The target, a hemerythrin domain-containing protein from Micrococcales, had the sequence: MYLEEEFLFPPIREAGLLMPVMVMIREHGALWQLMDALTELLDENDPADVDDELLSTCRALLDQLDQHNSKEEPIIYPHADADLDEQAAAHLVDFLESGRTPAGWVCEAAR

The starting design, a 63-residue minibinder, had the sequence: MRRRPRSPRSSISSLIRRVRRRRRRDARGAVFSLYSAFSGDPERVALILAAAEFLAFREFGLI

Here is the predicted structure of the unmutated complex.
């Protein structure tokens, strides 16, 4: 999410790919909320006694991730080669080598 | 000239996919170490481990 929203979406939107980026940002928000819910459920559950809410949240997350990634990877990622200038590409490469999501960052649609 | 400067190794989309695959393998190992204590049905344990892998992925910004 951070990679796409910080490094990919701005130049790709500027290049004219508006609707696919808007869909990805919206799906990031839904995924973010599911991931937060999963984190809380993992903290609450006793490893010896797994409840149905934890399992249904896991299934929902995996299903939505699969649908999201099946669109993002073939549609968004090829535009990284086309739409980033040299400086933006260098910054993205530096992030890929050693970067992490900044502490306190939340995806745009979950803010 | 024996190499193309614009070869696949300089492709940003290739690099993103490669780093995601590597981080996913690393996340599987870490998640297994943290959550392998979940007991019960192996199918349920596998489901929890697969989902928790993507929590680690969010940390790297790669989801």
């Amino acid at each position: 999410m951070y990679l796409e929203e910080e490094f990919l979406f701005p130049p790709i939107r500027e290049a004219g790919l508006l609707m696919p980026v808007m869909v990805m940002i919206r799906e990031h928000g839904a995924l973010w909320q599911l991931m937060d819910a999963l984190t809380e459920l993992l903290d609450e559950n006793d490893p010896a006694d797994v409840d149905d809410e934890l399992l249904s949240t896991c299934r929902a997350l995996l299903d939505q991730l699969d649908q999201h990634n099946s669109k993002e990877e073939p549609i968004i990622y090829p535009h990284a080669d086309a739409d980033l200038d040299e400086q933006a590409a260098a910054h993205l490469v530096d992030f890929l080598e050693s970067g992490r999501t900044p502490a306190g960052w939340v995806c745009e649609a979950a803010r | 000239m024996r190499r193309r400067p614009r070869s696949p190794r300089s492709s940003i989309s290739s690099l993103i996919r490669r780093v995601r695959r590597r981080r996913r393998r690393d996340a599987r190992g870490a998640v297994f170490s943290l959550y392998s204590a979940f007991s019960g049905d192996p199918e349920r344990v596998a489901l929890i481990l697969a989902a928790a892998e993507f929590l680690a992925f969010r940390e790297f910004g790669l989801i």

The site was largely helical. The binder's first helix lay against target Tyr77, Asp81 and Leu96, its second against target Met35, Leu55, Cys58 and Leu62, and its tail beside the target's N-terminus. All structures and binding effects here are computed estimates that only experiments could confirm. Each step was compared with the reference, the best design up to that point.

## Step 1: Positions 17 and 51

Arg17→His + Ala51→Pro had a strongly negative predicted effect. In the first helix, His17 still lay against target Tyr77 but lost arginine's hydrogen bond to the target Glu73 backbone. Pro51 kept alanine's contacts with target Cys58 and Leu62, but proline lacks an amide hydrogen and may have strained the second helix.

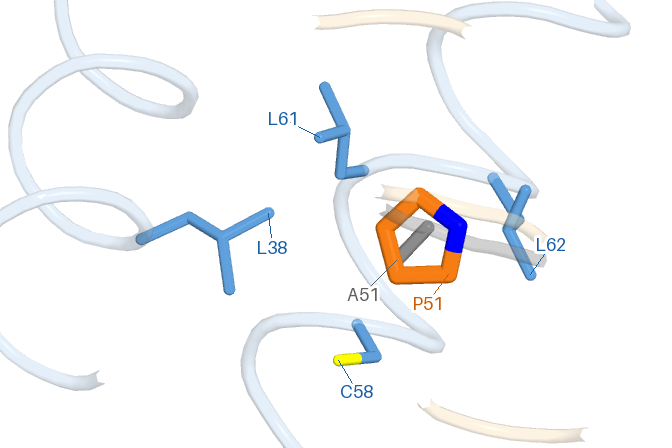
Ala51→Pro near target Cys58 and Leu62, with the old side chain gray, the new one orange and target residues blue. Only one of the repeated predictions is pictured each time, with dashes for its possible hydrogen bonds; only those that persist from model to model count as bonds in the text.

## Step 2: Positions 22 and 58

The predicted effect of Arg22→Lys + Arg58→Tyr was negative. Arg22 had only grazed target Leu96, and lysine made no stable contact. Arg58, in the second helix, had rested on target Trp32 and Met35 while forming a salt bridge with target Asp36. Tyrosine preserved the packing but not the charge pair, the likelier loss.

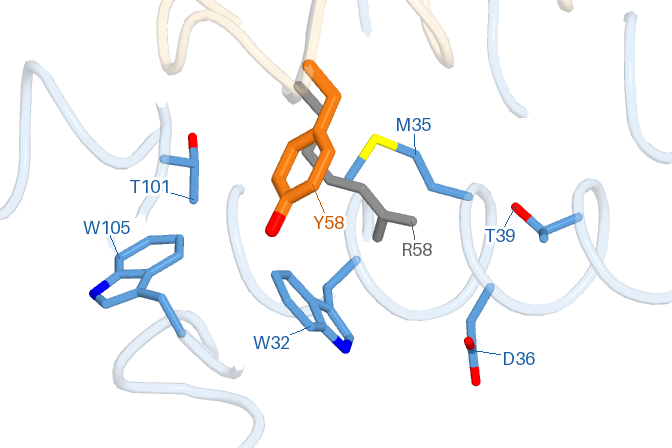
Arg58→Tyr beside target Trp32, Met35 and Asp36.

## Step 3: Positions 13 and 61

For Ser13→Tyr + Gly61→Asp, the predicted effect was negative. Tyr13 traded serine's hydrogen bonds with target Asp81 for one with target Glu73. In the tail, Gly61 had made backbone hydrogen bonds with target Met1, Leu3 and Thr101. Aspartate bonded to the backbone of target Tyr2 and Leu3 instead, a rearrangement that may have fitted less well.

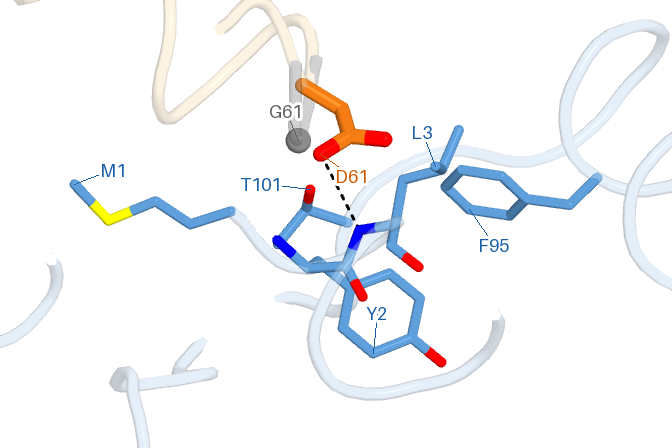
Gly61→Asp among target Met1, Tyr2, Leu3, Phe95 and Thr101.

## Step 4: Positions 13 and 61

Ser13→Lys + Gly61→Val gave a negative predicted effect. Lys13 kept the backbone bond to target Asp81 and touched target Tyr77 and Pro78. Val61 leaned on target Tyr2 without any of glycine's hydrogen bonds, and nearby binder Glu59 lost its salt bridge with target Arg100. A branched side chain may have displaced the tail.

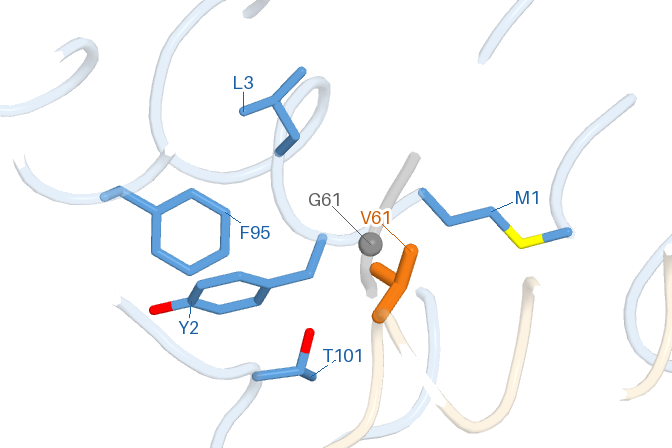
Val replacing Gly61 near target Met1, Tyr2 and Leu3.

## Step 5: Positions 16 and 51

With Ile16→Ala + Ala51→Ile, the predicted effect was strongly negative. No reliable bound arrangement emerged, so only the old contacts offered clues. Alanine probably left a gap where Ile16 had nestled among target Leu3, Leu8, Tyr77 and Leu92, while Ile51 may have crowded target Cys58 and Leu62.

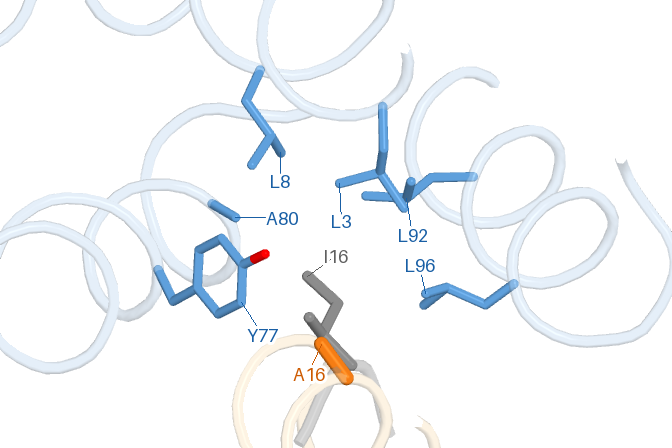
Ile16→Ala with target Leu3, Leu8, Tyr77 and Leu92.

## Step 6: Positions 52 and 61

Ala52→Leu + Gly61→Ala produced a negative predicted effect. Leu52, in the second helix, packed against target Leu42, which alanine had only brushed, while binder Tyr35 lost that contact. Ala61 retained glycine's hydrogen bonds and added packing, so its contacts did not explain the decline. Glycine may allow a backbone shape that other residues adopt less easily.

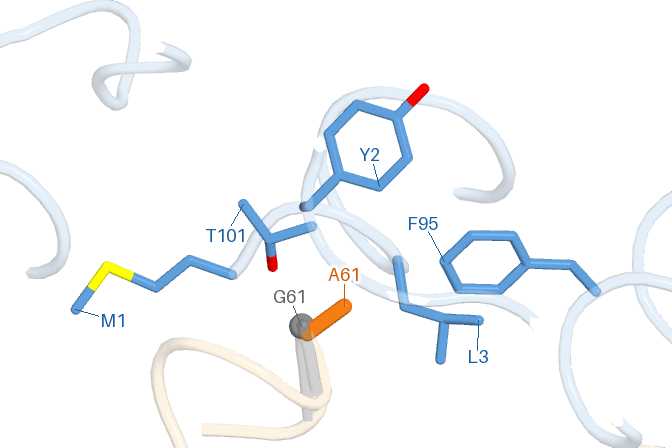
Gly61→Ala beside target Tyr2, Leu3, Phe95 and Thr101.

## Step 7: Positions 13 and 19

The predicted effect of Ser13→Leu + Val19→Glu was positive, and this design became the reference. Leu13 gave up serine's bonds to target Asp81, kept its contact with target Tyr77 and reached target Glu73, with which binder Arg17 now formed a salt bridge. Glu19 touched target Leu96, as valine had. Leucine's nonpolar surface and helix preference plausibly helped, though neither mutation was tested alone.

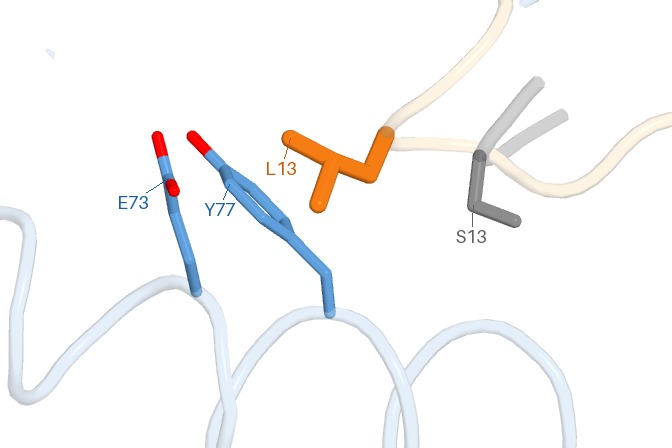
Ser13→Leu against target Glu73 and Tyr77, with the old binder laid onto the new pose.

## Step 8: Positions 35 and 58

Tyr35→Phe + Arg58→Phe led to a strongly negative predicted effect. Phe35, in the first helix, kept tyrosine's contact with target Pro47 but not with target Val50. Phe58 added packing on target Thr101 and Trp105 yet lost the salt bridge with target Asp36. As in step 2, an aromatic ring seemed a poor substitute for the charge.

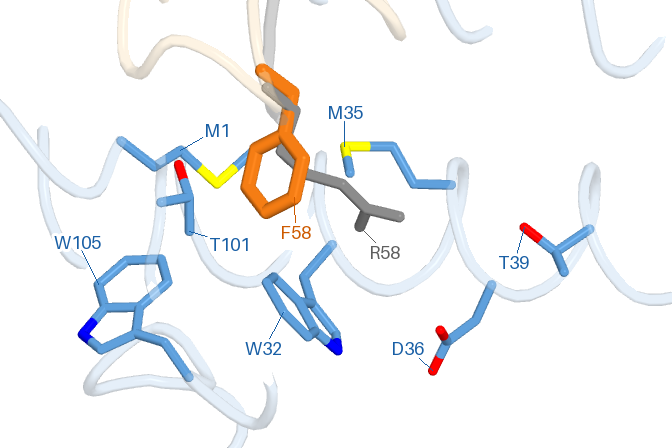
Arg58→Phe among target Trp32, Met35, Asp36 and Trp105.

## Step 9: Positions 44 and 48

For Arg44→Leu + Ile48→Met, the predicted effect was negative. Leu44 kept arginine's contact with target Leu55 and added target Val50. Ile48 had bridged target Val50, Leu54 and Leu55, whereas methionine reached only Leu54. Binder Ala51 also lost its packing, suggesting that the second helix sat less snugly.

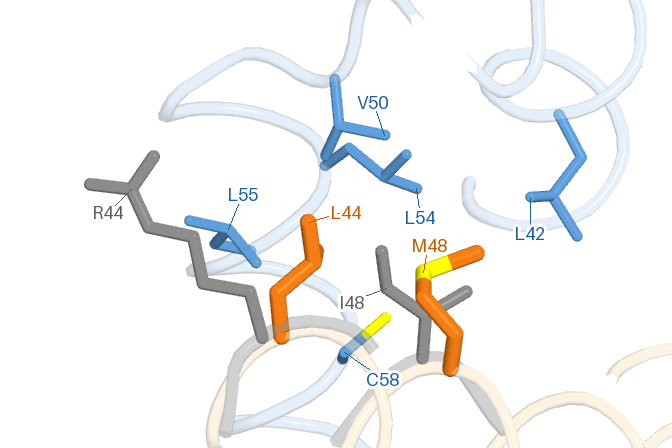
Ile48→Met and Arg44→Leu near target Val50, Leu54 and Leu55.

## Step 10: Positions 34 and 52

Leu34→Phe + Ala52→Asn was about neutral in its predicted effect, and neither mutation was kept. Late in the first helix, Phe34 rested on target Pro47 just as leucine had. Asn52, like alanine, hardly reached target Leu42.

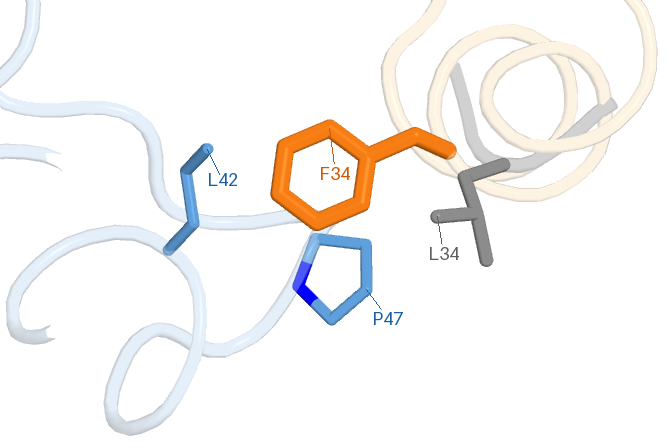
Leu34→Phe with target Leu42 and Pro47.

## Step 11: Positions 12 and 51

The predicted effect of Ile12→Val + Ala51→Val was strongly negative. Val12, in the first helix, kept the backbone bond to target Asp81 and exchanged contact with target Ala80 for target Leu8 and Tyr77. Val51 additionally reached target Leu38, but binder Ile48 and Leu55 both lost packing. The extra bulk may have pushed the helix away, consistent with the earlier replacements of Ala51, although each had a partner mutation.

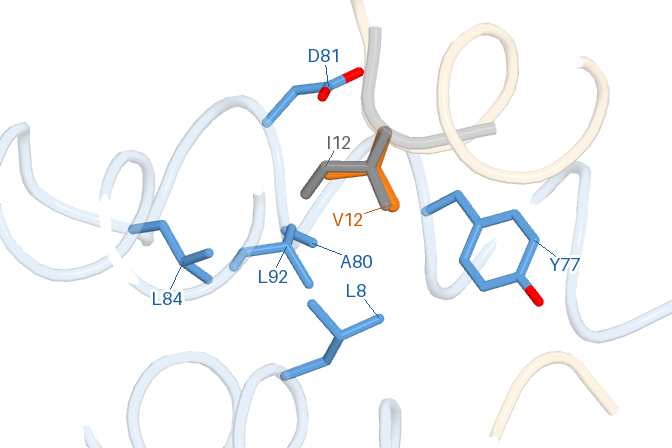
Ile12→Val among target Leu8, Tyr77, Ala80, Asp81 and Leu92.

## Step 12: Positions 47 and 55

Leu47→Asn + Leu55→Pro had a strongly negative predicted effect, and no dependable complex was modelled. Binder Leu47 had covered target Leu55, Cys58 and Arg59, and binder Leu55 had met target Met35 and Leu38. A polar amide probably suited this largely hydrophobic surface poorly, and proline may have disrupted the second helix.

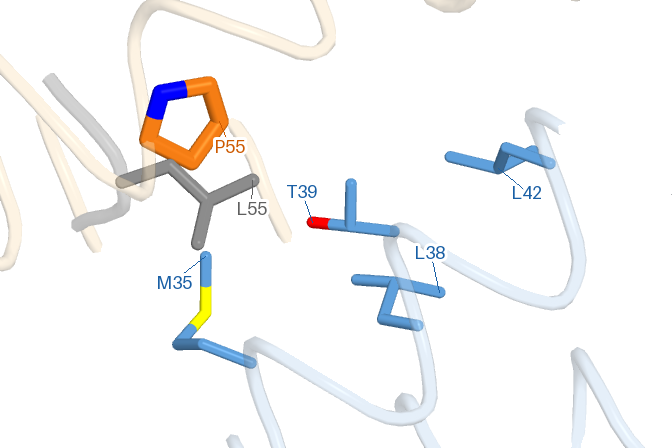
Binder Leu55→Pro near target Met35, Leu38 and Thr39.

## Step 13: Positions 6 and 60

With Arg6→Ala + Phe60→Tyr, the predicted effect was essentially neutral, so the reference stood. Neither residue at loop position 6 held on to the target. At the end of the second helix, Tyr60 kept the ring's contact with target Arg100 and added a hydrogen bond, without evident benefit.

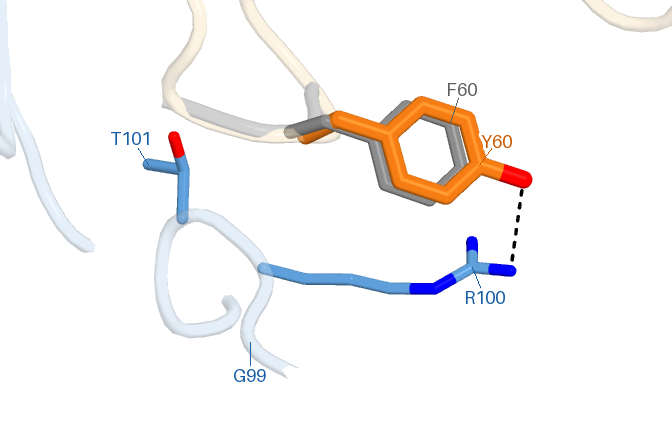
Phe60→Tyr beside target Arg100.

## Step 14: Positions 11 and 19

Ser11→Asn + Glu19→Ala had a negligible predicted effect and was not retained. Loop position 11 only skimmed target Asp81 with either residue. Ala19 lost most of glutamate's contact with target Leu96, while binder Arg22 gained a bond to that residue's backbone. Glutamate appeared dispensable, pointing indirectly to Leu13 as the useful mutation in step 7.

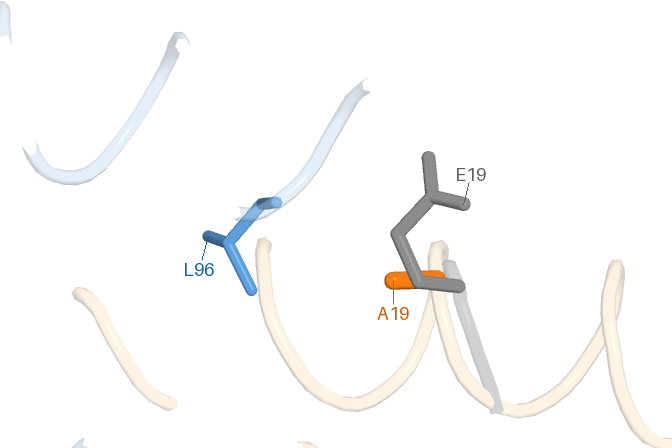
Glu19→Ala next to target Leu96.

## Step 15: Positions 38 and 63

The predicted effect of Phe38→Trp + Ile63→Ser was roughly neutral, leaving the reference in place. In the loop between the helices, tryptophan turned a glancing contact into packing on target Pro47, Ala48 and Val50, with a hydrogen bond to the Pro47 backbone. Terminal Ser63 kept the backbone bond to target Met1 but lost contact with target Leu65. Gain and loss may have cancelled.

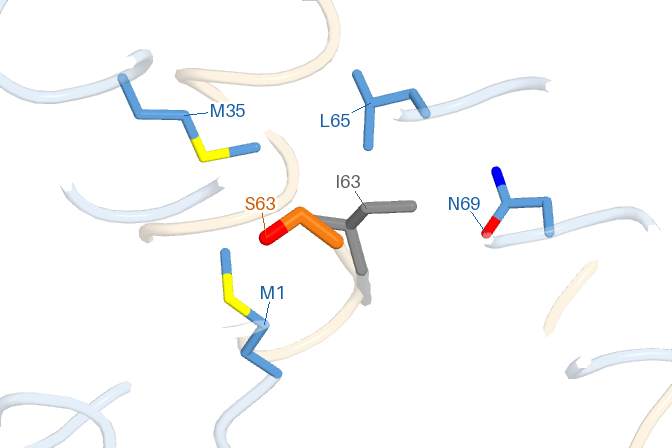
Ile63→Ser near target Met1, Met35 and Leu65.

## Step 16: Positions 44 and 54

For Arg44→Glu + Phe54→Val, the predicted effect was positive, and both mutations were kept. Glu44 touched target Leu55 like arginine, so its contacts revealed no advantage. Phe54 had lain on target Leu62 and Leu65, whereas valine met target Met35, Leu61 and Leu65. The smaller side chain may have seated the second helix better. Binder Tyr35 also gained a hydrogen bond to target Asn45, although Arg20 and Gly61 each lost a polar contact.

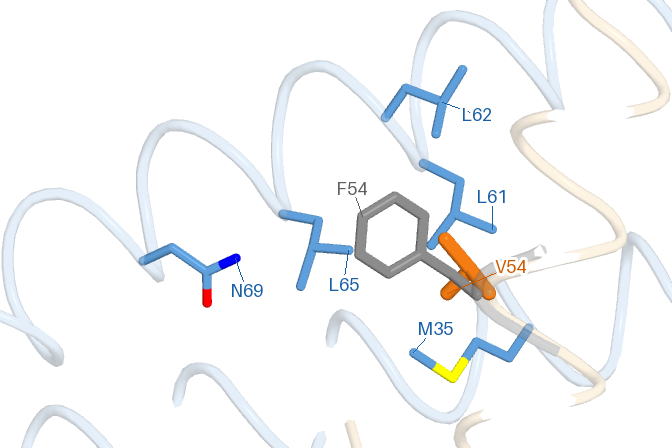
Phe54→Val among target Met35, Leu61, Leu62 and Leu65.

## The resulting design

The best design overall carried Ser13→Leu + Val19→Glu + Arg44→Glu + Phe54→Val. Its interface was modelled with confidence, and its predicted effect relative to the start was strongly positive.

Its sequence was: MRRRPRSPRSSILSLIRRERRRRRRDARGAVFSLYSAFSGDPEEVALILAAAEVLAFREFGLI

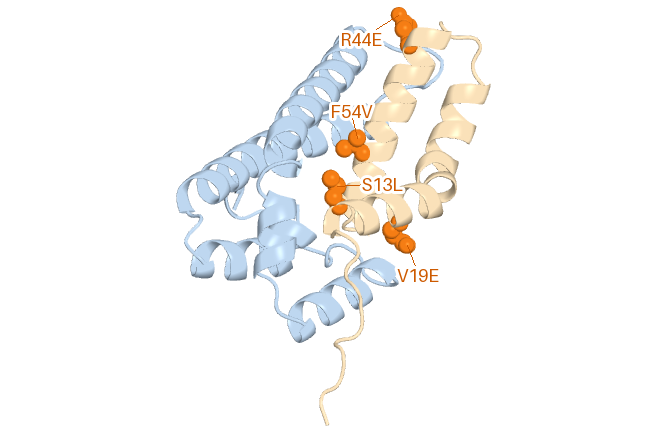
The final complex, with the target pale blue, the binder pale orange and the side chains that differ from the start as orange spheres.

Because mutations came in pairs, preferences at single positions remained inferences. The predictions favored a nonpolar face on the binder's first helix, with Ile12, Leu13 and Ile16 around target Tyr77, supported by Arg17 pairing with target Glu73. On the second helix they favored aliphatic Leu47, Ile48 and Leu55, with compact Ala51 and Val54, along the hydrophobic surface spanning target Met35, Leu38, Leu55, Cys58 and Leu65. Beyond these, they favored positively charged Arg58 opposite target Asp36 and glycine at 61 beside the target's N-terminus.

Binder positions 6, 11, 19, 34, 38, 60 and 63 appeared more tolerant. The predictions argued against proline within the second helix, extra bulk at 51, an aromatic ring at 58, any side chain tried at 61, and smaller or polar replacements for the anchors at 16 and 47.